# Reading the interface between a minibinder and ribosomal protein bS6

The surface to be covered on bS6, a protein of the bacterial small ribosomal subunit, is a set of strands bordered by loops and a helix. Hydrophobic side chains lie across it, with charged ones close by. A helical minibinder of 69 residues rests against this surface.

Target sequence: MTVDYEVTYILRPNLEETEVEERANVIAESLKADGGEVQNVEKLGKKRLAYEIADLREGFYVVMSFRAEAHAAKELERHLGLDDDVIRALLIKLDKRALAAAAAGPPPAPVAPNTPYAH

Starting binder: QPPPSIEEWALLFRLMFLALMEQKPKTVDEVLEAVKEMLKEKGVEIPESALESPYYRKHMKEELKKYQQ

This is the structural model for those sequences.
Amino acid sequence: MTVDYEVTYILRPNLEETEVEERANVIAESLKADGGEVQNVEKLGKKRLAYEIADLREGFYVVMSFRAEAHAAKELERHLGLDDDVIRALLIKLDKRALAAAAAGPPPAPVAPNTPYAH
Amino acid sequence: QPPPSIEEWALLFRLMFLALMEQKPKTVDEVLEAVKEMLKEKGVEIPESALESPYYRKHMKEELKKYQQ
Repeated sequence: MTVDYEVTYILRPNLEETEVEERANVIAESLKADGGEVQNVEKLGKKRLAYEIADLREGFYVVMSFRAEAHAAKELERHLGLDDDVIRALLIKLDKRALAAAAAGPPPAPVAPNTPYAH
Repeated sequence: QPPPSIEEWALLFRLMFLALMEQKPKTVDEVLEAVKEMLKEKGVEIPESALESPYYRKHMKEELKKYQQ
């Protein structure tokens, strides 16, 4: 079962622009090799970091939208966590049913007695 | 108000990550305020019910904890 995902990851700032492009392409091809479908890759450019990570004060932000089975998304997350050029990443599962339920809130309960001694 | 689309939720989580990494917020409310400012700058309207939802706030809390330790 395939689901929509979005991953935002940050690459080290000492990469050349061509290396950023190559890294983004390699990451996208790796997902495809695991059966994922890349929908979009957006390079947001170099941005300031508020957290000190090995004295890094900036990084290259990349956003990849894709559709995949859970195993492919998990493998991508593992790869990004081991990649020396990736500072941080956030992978979000975009499950339509779960997101719709979250936005709508819980359905109203039927008339439920608040009587603990009922059992 | 209609629930957010998939694209709007994706934007919300992207902005949450950007706020965490760019602004060093200390609390969930600070994360939320940063996200609201980014939405305003982009001219994007998101239902207040989503921005204030326990679902979104829980994710902000979980991610914030990762960067405080």

Every structure and binding outcome here is a computed prediction, and none has been measured.

The binder's first helix supplies most of the contact. Its Ile6 and Trp9 meet the target's helix, its Phe13, Arg14 and Phe17 face the strands, and its Met21 reaches the loop around target Ala50. The binder's fourth helix lies alongside. Each variant is made by mutating the current lead, the best binder so far, and is compared with it.

## Along the binder's first helix

Are Trp9Lys, Met21Glu, Glu22Met and Glu63Leu, taken together, harmful or helpful?

Result: Very harmful, the prediction says. The variant cannot be placed reliably on the target. In the starting design, Trp9 rests on target Leu99 and Ala103, Met21 on target Ile10, Leu49 and Arg88, and Glu63 on target Leu90, while Glu22 only grazes the surface. Putting charges at two hydrophobic contacts is a plausible cause, but the four mutations cannot be separated.

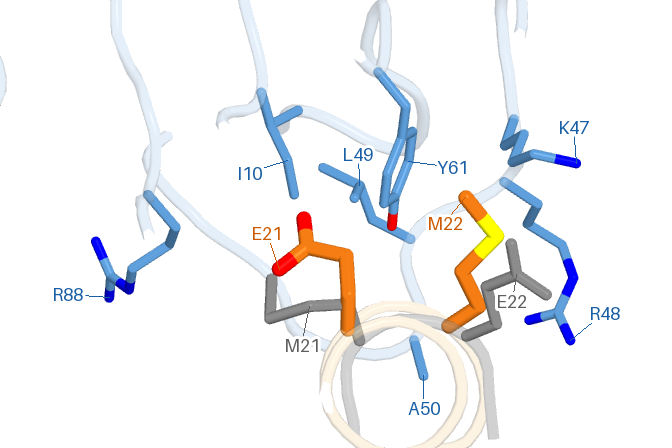
Met21Glu and Glu22Met laid onto the earlier pose, with old side chains gray, new ones orange, and target residues, including Ile10, Ala50 and Arg88, blue. The close-ups each come from a single predicted structure, whose polar contacts are dashed; a bond that most other predictions lack is treated as absent in the text.

Which tag suits the variant with Ile6Val, Leu20Met, Val31Leu and Tyr56Phe: better, worse or tie?

Result: Better, as modelled, and it becomes the current lead. Binder Val6 keeps the isoleucine's contacts with target Leu94 and Lys96 and, in this model, adds Leu99. The other three new residues have no lasting contact with the target. The gain could come from the fit at position 6 or from packing within the binder.

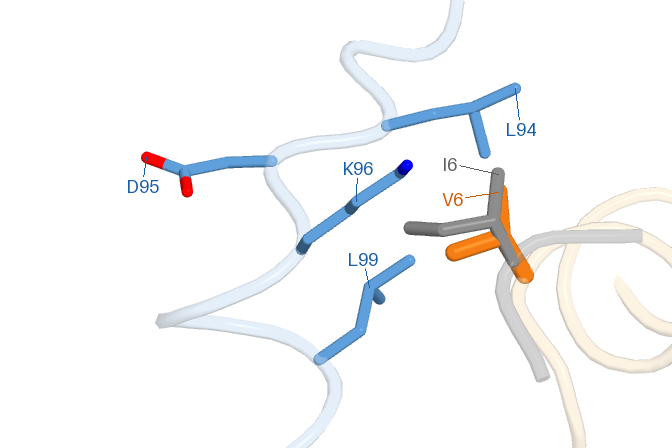
Ile6Val beside target Leu94, Asp95, Lys96 and Leu99.

Is the Glu7Lys variant a poorer binder than the current lead?

Result: No, it is predicted to be a better one, and Lys7 is carried forward. Neither side chain holds a contact with the target, so contacts do not explain the gain. Reversing the charge may alter longer-range electrostatics.

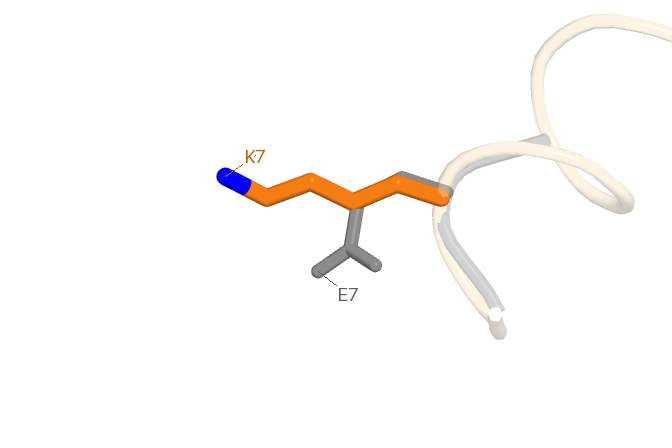
Glu7Lys, with no target residue near enough to draw.

Does the Phe13Trp variant bind more tightly than the current lead?

Result: No, predicted binding is far weaker. Both rings lie against target Ile92, so the contact partner is unchanged. One inference is that the larger indole fits poorly in a space that suits a phenyl ring.

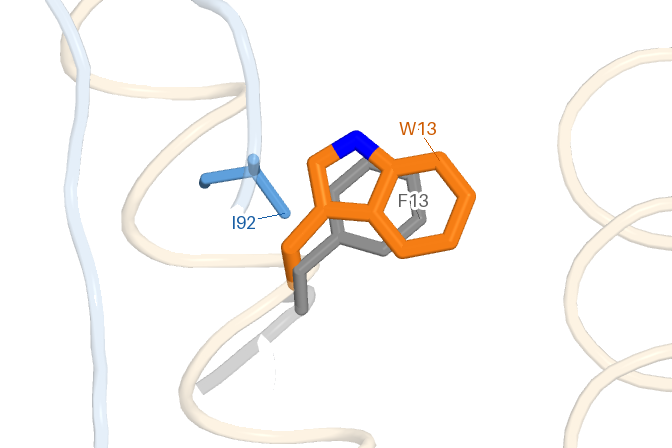
Phe13Trp beside target Ile92.

How would you characterise the effect of Val6Trp on binding?

Result: Strongly unfavourable in the prediction. The lead's valine sits against target Leu94 and Lys96, whereas tryptophan touches Lys96 and Leu99 and leaves Leu94. Isoleucine and valine both reach Leu94, which suggests that a compact, branched side chain suits this corner.

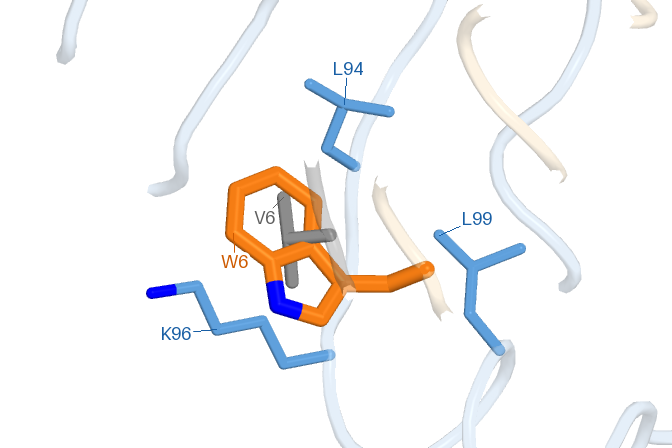
Val6Trp with target Leu94, Lys96 and Leu99.

## The target's strands and the loop around Ala50

Is the combination of Phe13Ala, Phe17Ile, Leu18Ile and Glu22Ala harmful or helpful?

Result: Very harmful, by prediction, with no dependable bound arrangement. In the lead, Phe17 spans target Thr8, Ile10, Arg88, Ala89 and Leu90, Phe13 covers target Ile92, and Leu18 meets target Tyr61. Removing both rings probably strips away much of the hydrophobic cover, although the mutations at 18 and 22 may also contribute.

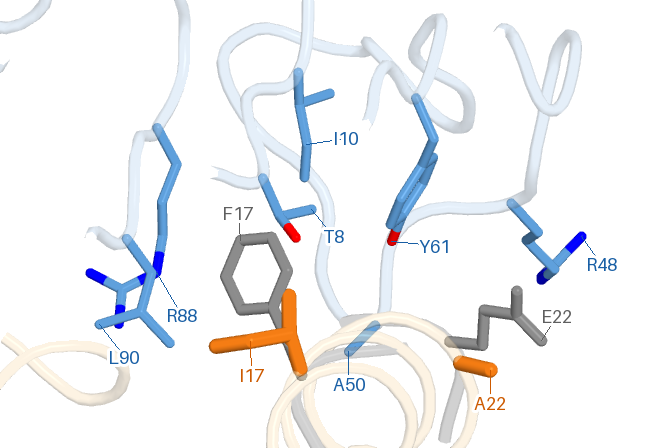
Phe17Ile and Glu22Ala with target residues including Thr8, Ile10, Arg48, Tyr61 and Leu90.

Better, worse or tie: where does Met21Val belong?

Result: Worse, as computed. The backbone hydrogen bond to target Ala50 survives, as does the contact with target Ile10, but valine touches target Leu49 in place of Arg88. The long, flexible methionine seems to offer a reach that a short branched residue cannot match.

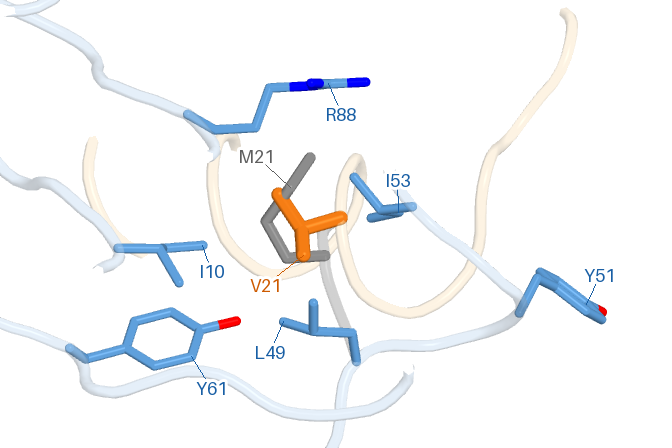
Met21Val among target Ile10, Leu49, Tyr51, Ile53, Tyr61 and Arg88.

Does Glu22Phe make a poorer binder than the current lead?

Result: Yes, a far poorer one is predicted, and its position on the target becomes uncertain. Binder Glu22 only brushes target Lys47, Arg48, Ala50 and Tyr61, so direct contact hardly accounts for the loss. Its negative charge may complement the two basic neighbours, or the ring may simply lack room.

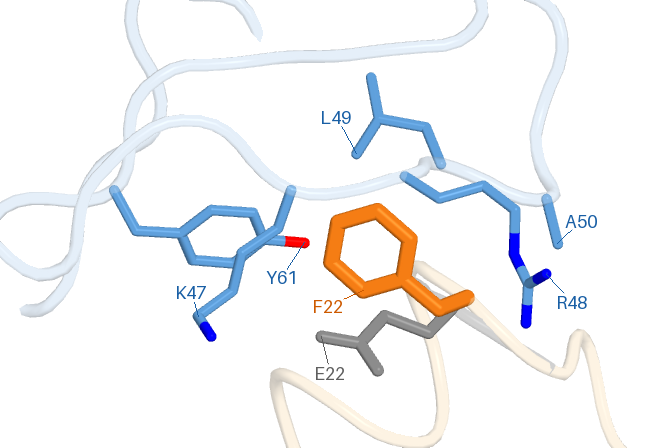
Glu22Phe laid onto the earlier pose, near target Lys47, Arg48, Leu49, Ala50 and Tyr61.

Does Tyr67Val, in the binder's fourth helix, give tighter binding than the current lead?

Result: Yes, binding is expected to be tighter, and this variant takes the lead. Tyrosine lies against target Tyr51 and Arg88, while valine retains only Tyr51. A lost contact does not itself explain an improvement, though the bulky ring may have been awkward to accommodate at this edge.

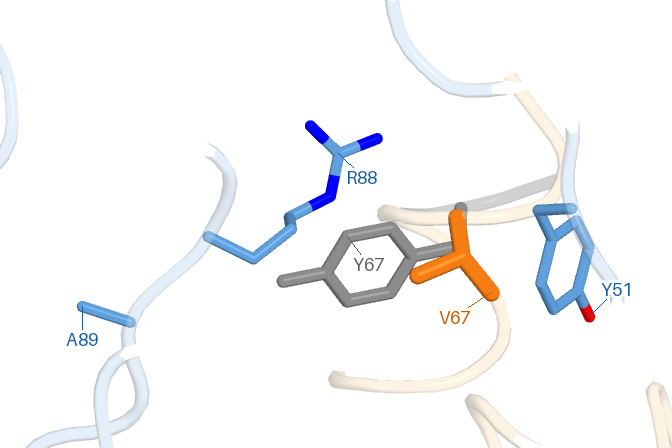
Tyr67Val near target Tyr51, Arg88 and Ala89.

## The binder's periphery

What is the effect of Ser5Thr on binding?

Result: Neutral, with predicted binding about the same, so the lead keeps serine. This position lies in the loop before the binder's first helix, where neither small hydroxyl side chain engages the target.

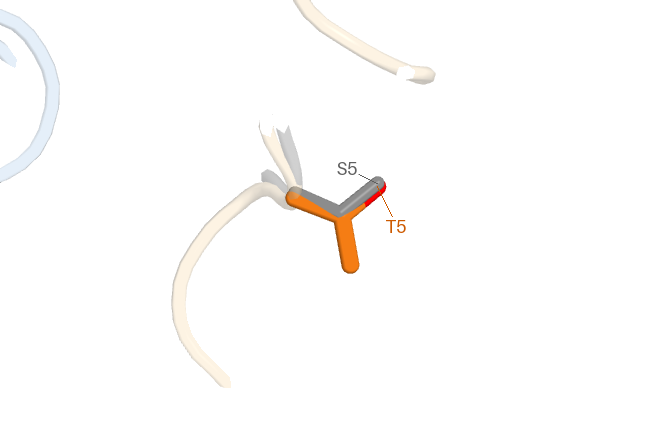
Ser5Thr, with no target residue within drawing distance.

Is Lys65Glu harmful or helpful?

Result: Neither, according to the model, and Lys65 stays. Neither residue at this fourth-helix position makes a persistent target contact. Compare binder position 7: a charge reversal outside the contact surface can matter at one site and pass almost unnoticed at another.

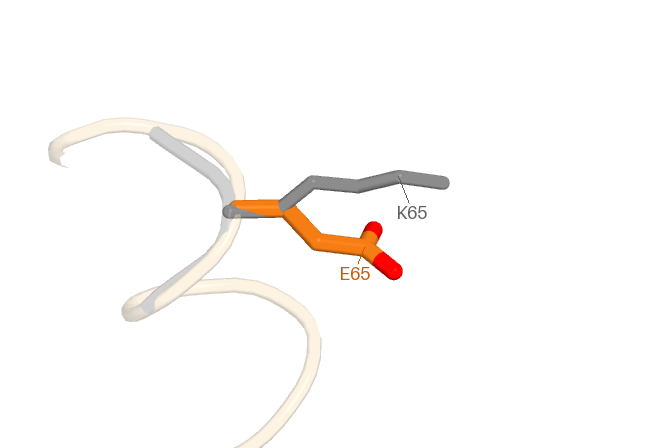
Lys65Glu, with no target residue close enough to show.

## The target's acidic patch and the rims of the interface

Would you tag the Arg14Ala variant as better, worse or a tie?

Result: Far worse in the prediction, which no longer settles on a binding geometry. Binder Arg14 forms salt bridges with target Glu6 and Glu42 and leans on target Val63. Alanine has neither the charge nor the length for this, so the arginine probably helps fix the helix in place across the strands.

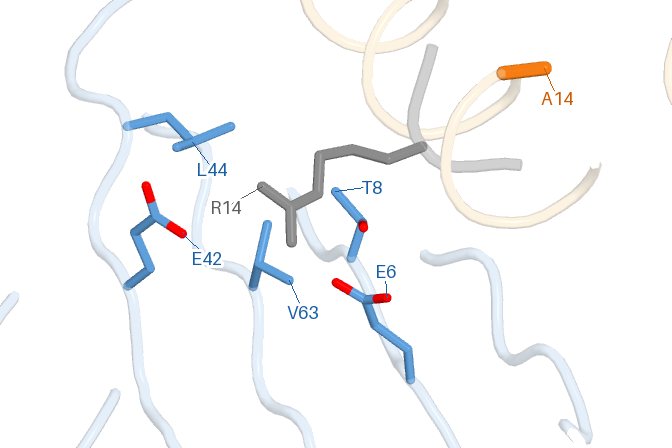
Arg14Ala laid onto the earlier pose, facing target Glu6, Thr8, Glu42, Leu44 and Val63.

Is the Gln23Val variant a poorer binder than the current lead?

Result: Yes, it is modelled as poorer. Both residues merely skim target Ala50, and elsewhere binder Pro4 and Ser49 even gain contact with target Ala103. The contacts leave the loss unexplained, but valine's lower preference for helices is one possibility.

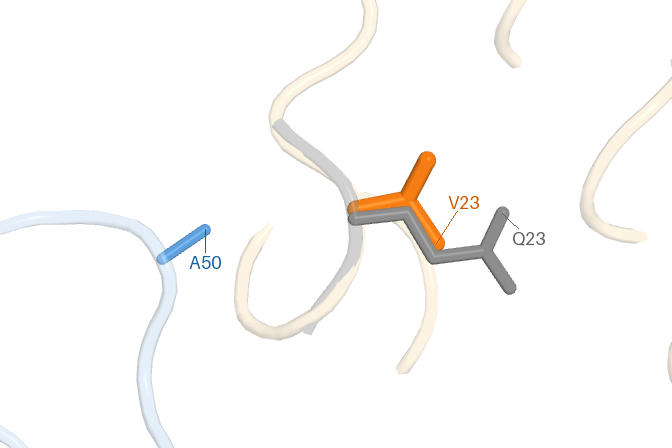
Gln23Val beside target Ala50.

Does the Ala10Ile variant hold the target more tightly than the current lead?

Result: No, computed binding is much weaker. Binder Ala10 sits against target Leu94, and isoleucine keeps that contact while also reaching target Glu6. Binder Pro4 and Trp9 pick up target Ala103, and binder Met21 picks up target Arg88. Despite these additions, the larger hydrophobic group may crowd the glutamate that pairs with binder Arg14.

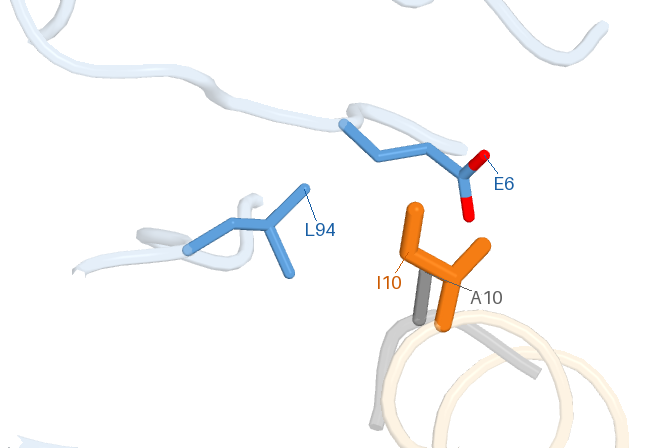
Ala10Ile with target Glu6 and Leu94.

How would you describe the joint effect of Trp9Tyr, Leu18Arg, Glu22Asp and Lys24Arg?

Result: Strongly unfavourable for predicted binding, with no trustworthy placement on the target. In the lead, Trp9 covers target Leu99 and Ala102, Leu18 meets target Tyr61, and Lys24 lies along target Ala50 and Tyr51. Leu18Arg is the sharpest chemical change, but the smaller ring at 9 or the shorter acid at the sensitive position 22 could matter too.

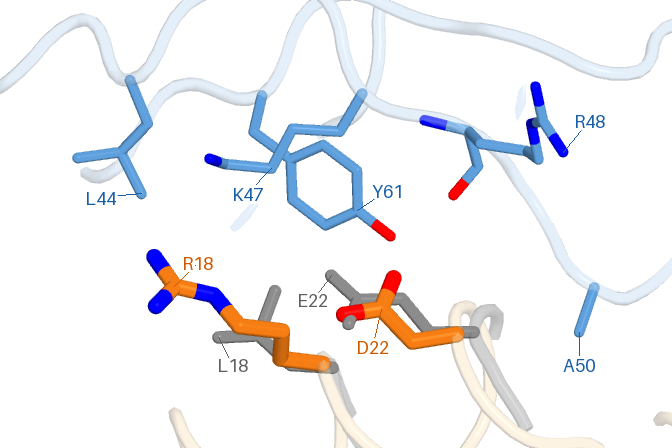
Leu18Arg and Glu22Asp near target Leu44, Lys47, Arg48, Ala50 and Tyr61.

Does Tyr55Glu harm or help?

Result: It is predicted to do great harm, and no reliable complex emerges. Binder Tyr55, on the fourth helix, rests against Leu99 and Ala102 of the target's helix. Glutamate removes the ring and offers a charge to nonpolar neighbours, which is probably a poor exchange.

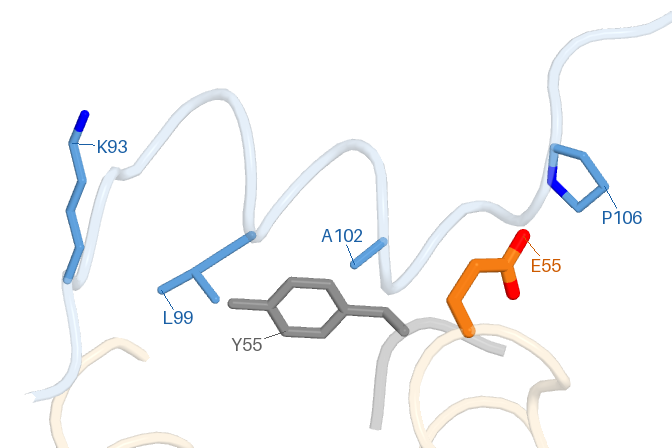
Tyr55Glu laid onto the earlier pose, near target Lys93, Leu99, Ala102 and Pro106.

Is the variant with Ser5Thr, Glu8Gln and Lys24Asn better, worse or tied?

Result: Better, by prediction, and all three mutations enter the lead. Binder positions 5 and 8 remain without stable target contact. Where Lys24 lies along target Ala50 and Tyr51, Asn24 only grazes Ala50. Binder Pro4 and Trp9 gain target Ala103, and binder Met21 exchanges target Tyr51 for Arg88. The same gains accompany the much poorer Ala10Ile variant, so they are not a sufficient explanation. Ser5Thr alone is neutral, which points toward the other two mutations or the combination.

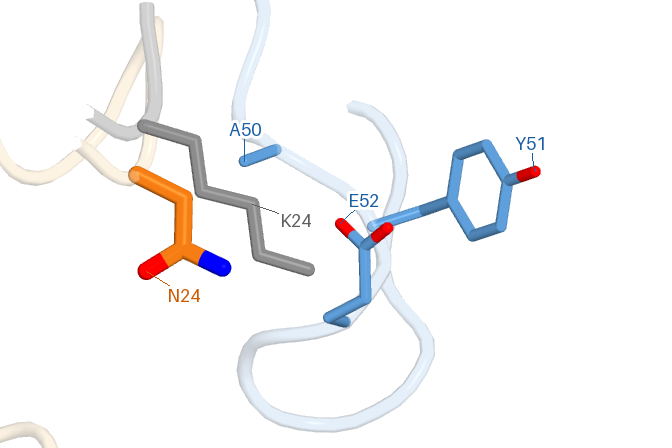
Lys24Asn beside target Ala50, Tyr51 and Glu52.

Do Gln23Met, His59Ile and Glu63Leu together make a poorer binder than the current lead?

Result: Yes, a far poorer one in the model. Binder position 63 loses its contact with target Leu90, position 59 loses its light touch on target Ile92, and position 23 still skims target Ala50. Elsewhere, binder Met21 gains target Tyr61, while binder Trp9 and Ser49 lose target Ala102 and Ala103, respectively. Weaker support from the fourth helix is a reasonable inference, though no single mutation can be blamed.

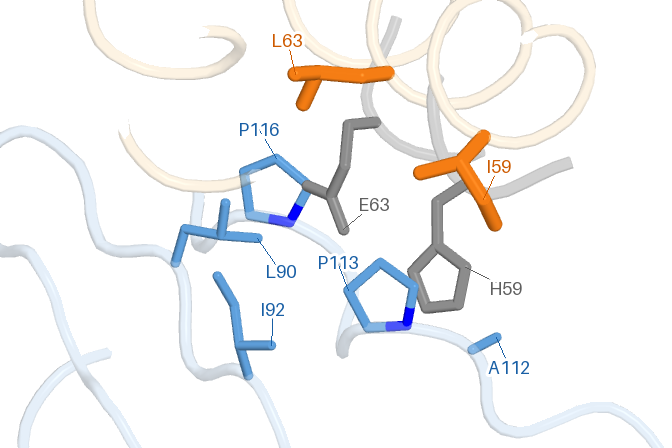
Glu63Leu and His59Ile with target Leu90, Ile92, Ala112, Pro113 and Pro116.

## The whole interface

The best design overall is the lead produced by Ser5Thr, Glu8Gln and Lys24Asn. It also carries Ile6Val, Glu7Lys, Leu20Met, Val31Leu, Tyr56Phe and Tyr67Val. It is predicted to bind far better than the starting design, and its interface is modelled with confidence.

Final binder: QPPPTVKQWALLFRLMFLAMMEQNPKTVDELLEAVKEMLKEKGVEIPESALESPYFRKHMKEELKKVQQ

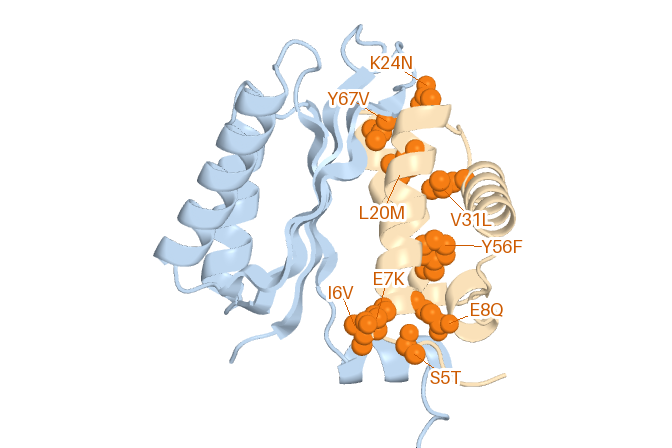
The final complex, with the target pale blue, the binder pale orange, and side chains that differ from the start as orange spheres.

So what does bS6 want from a binder? The predictions favour a hydrophobic helical face across its strands: phenylalanine at 13 on target Ile92, phenylalanine at 17 over the patch around target Ile10 and Leu90, and leucine at 18 on target Tyr61. They favour arginine at 14 to pair with target Glu6 and Glu42, and a long methionine at 21, whose backbone bonds to target Ala50. Against the target's helix, they keep the binder's aromatic Trp9 and Tyr55, and against target Leu90 they keep binder Glu63. The evidence for positions 9, 17, 18 and 63 is less direct, since these change only alongside others.

Near target Leu94, the predictions prefer small side chains, valine at 6 and alanine at 10. They disfavour tryptophan at 6 or 13, isoleucine at 10, removal of the arginine at 14 and an acid at 55. They also favour leaving binder Glu22 and Gln23 in place, light as their contacts are. The predicted gains come from the margins of the interface and from positions outside it, with the central side chains preserved.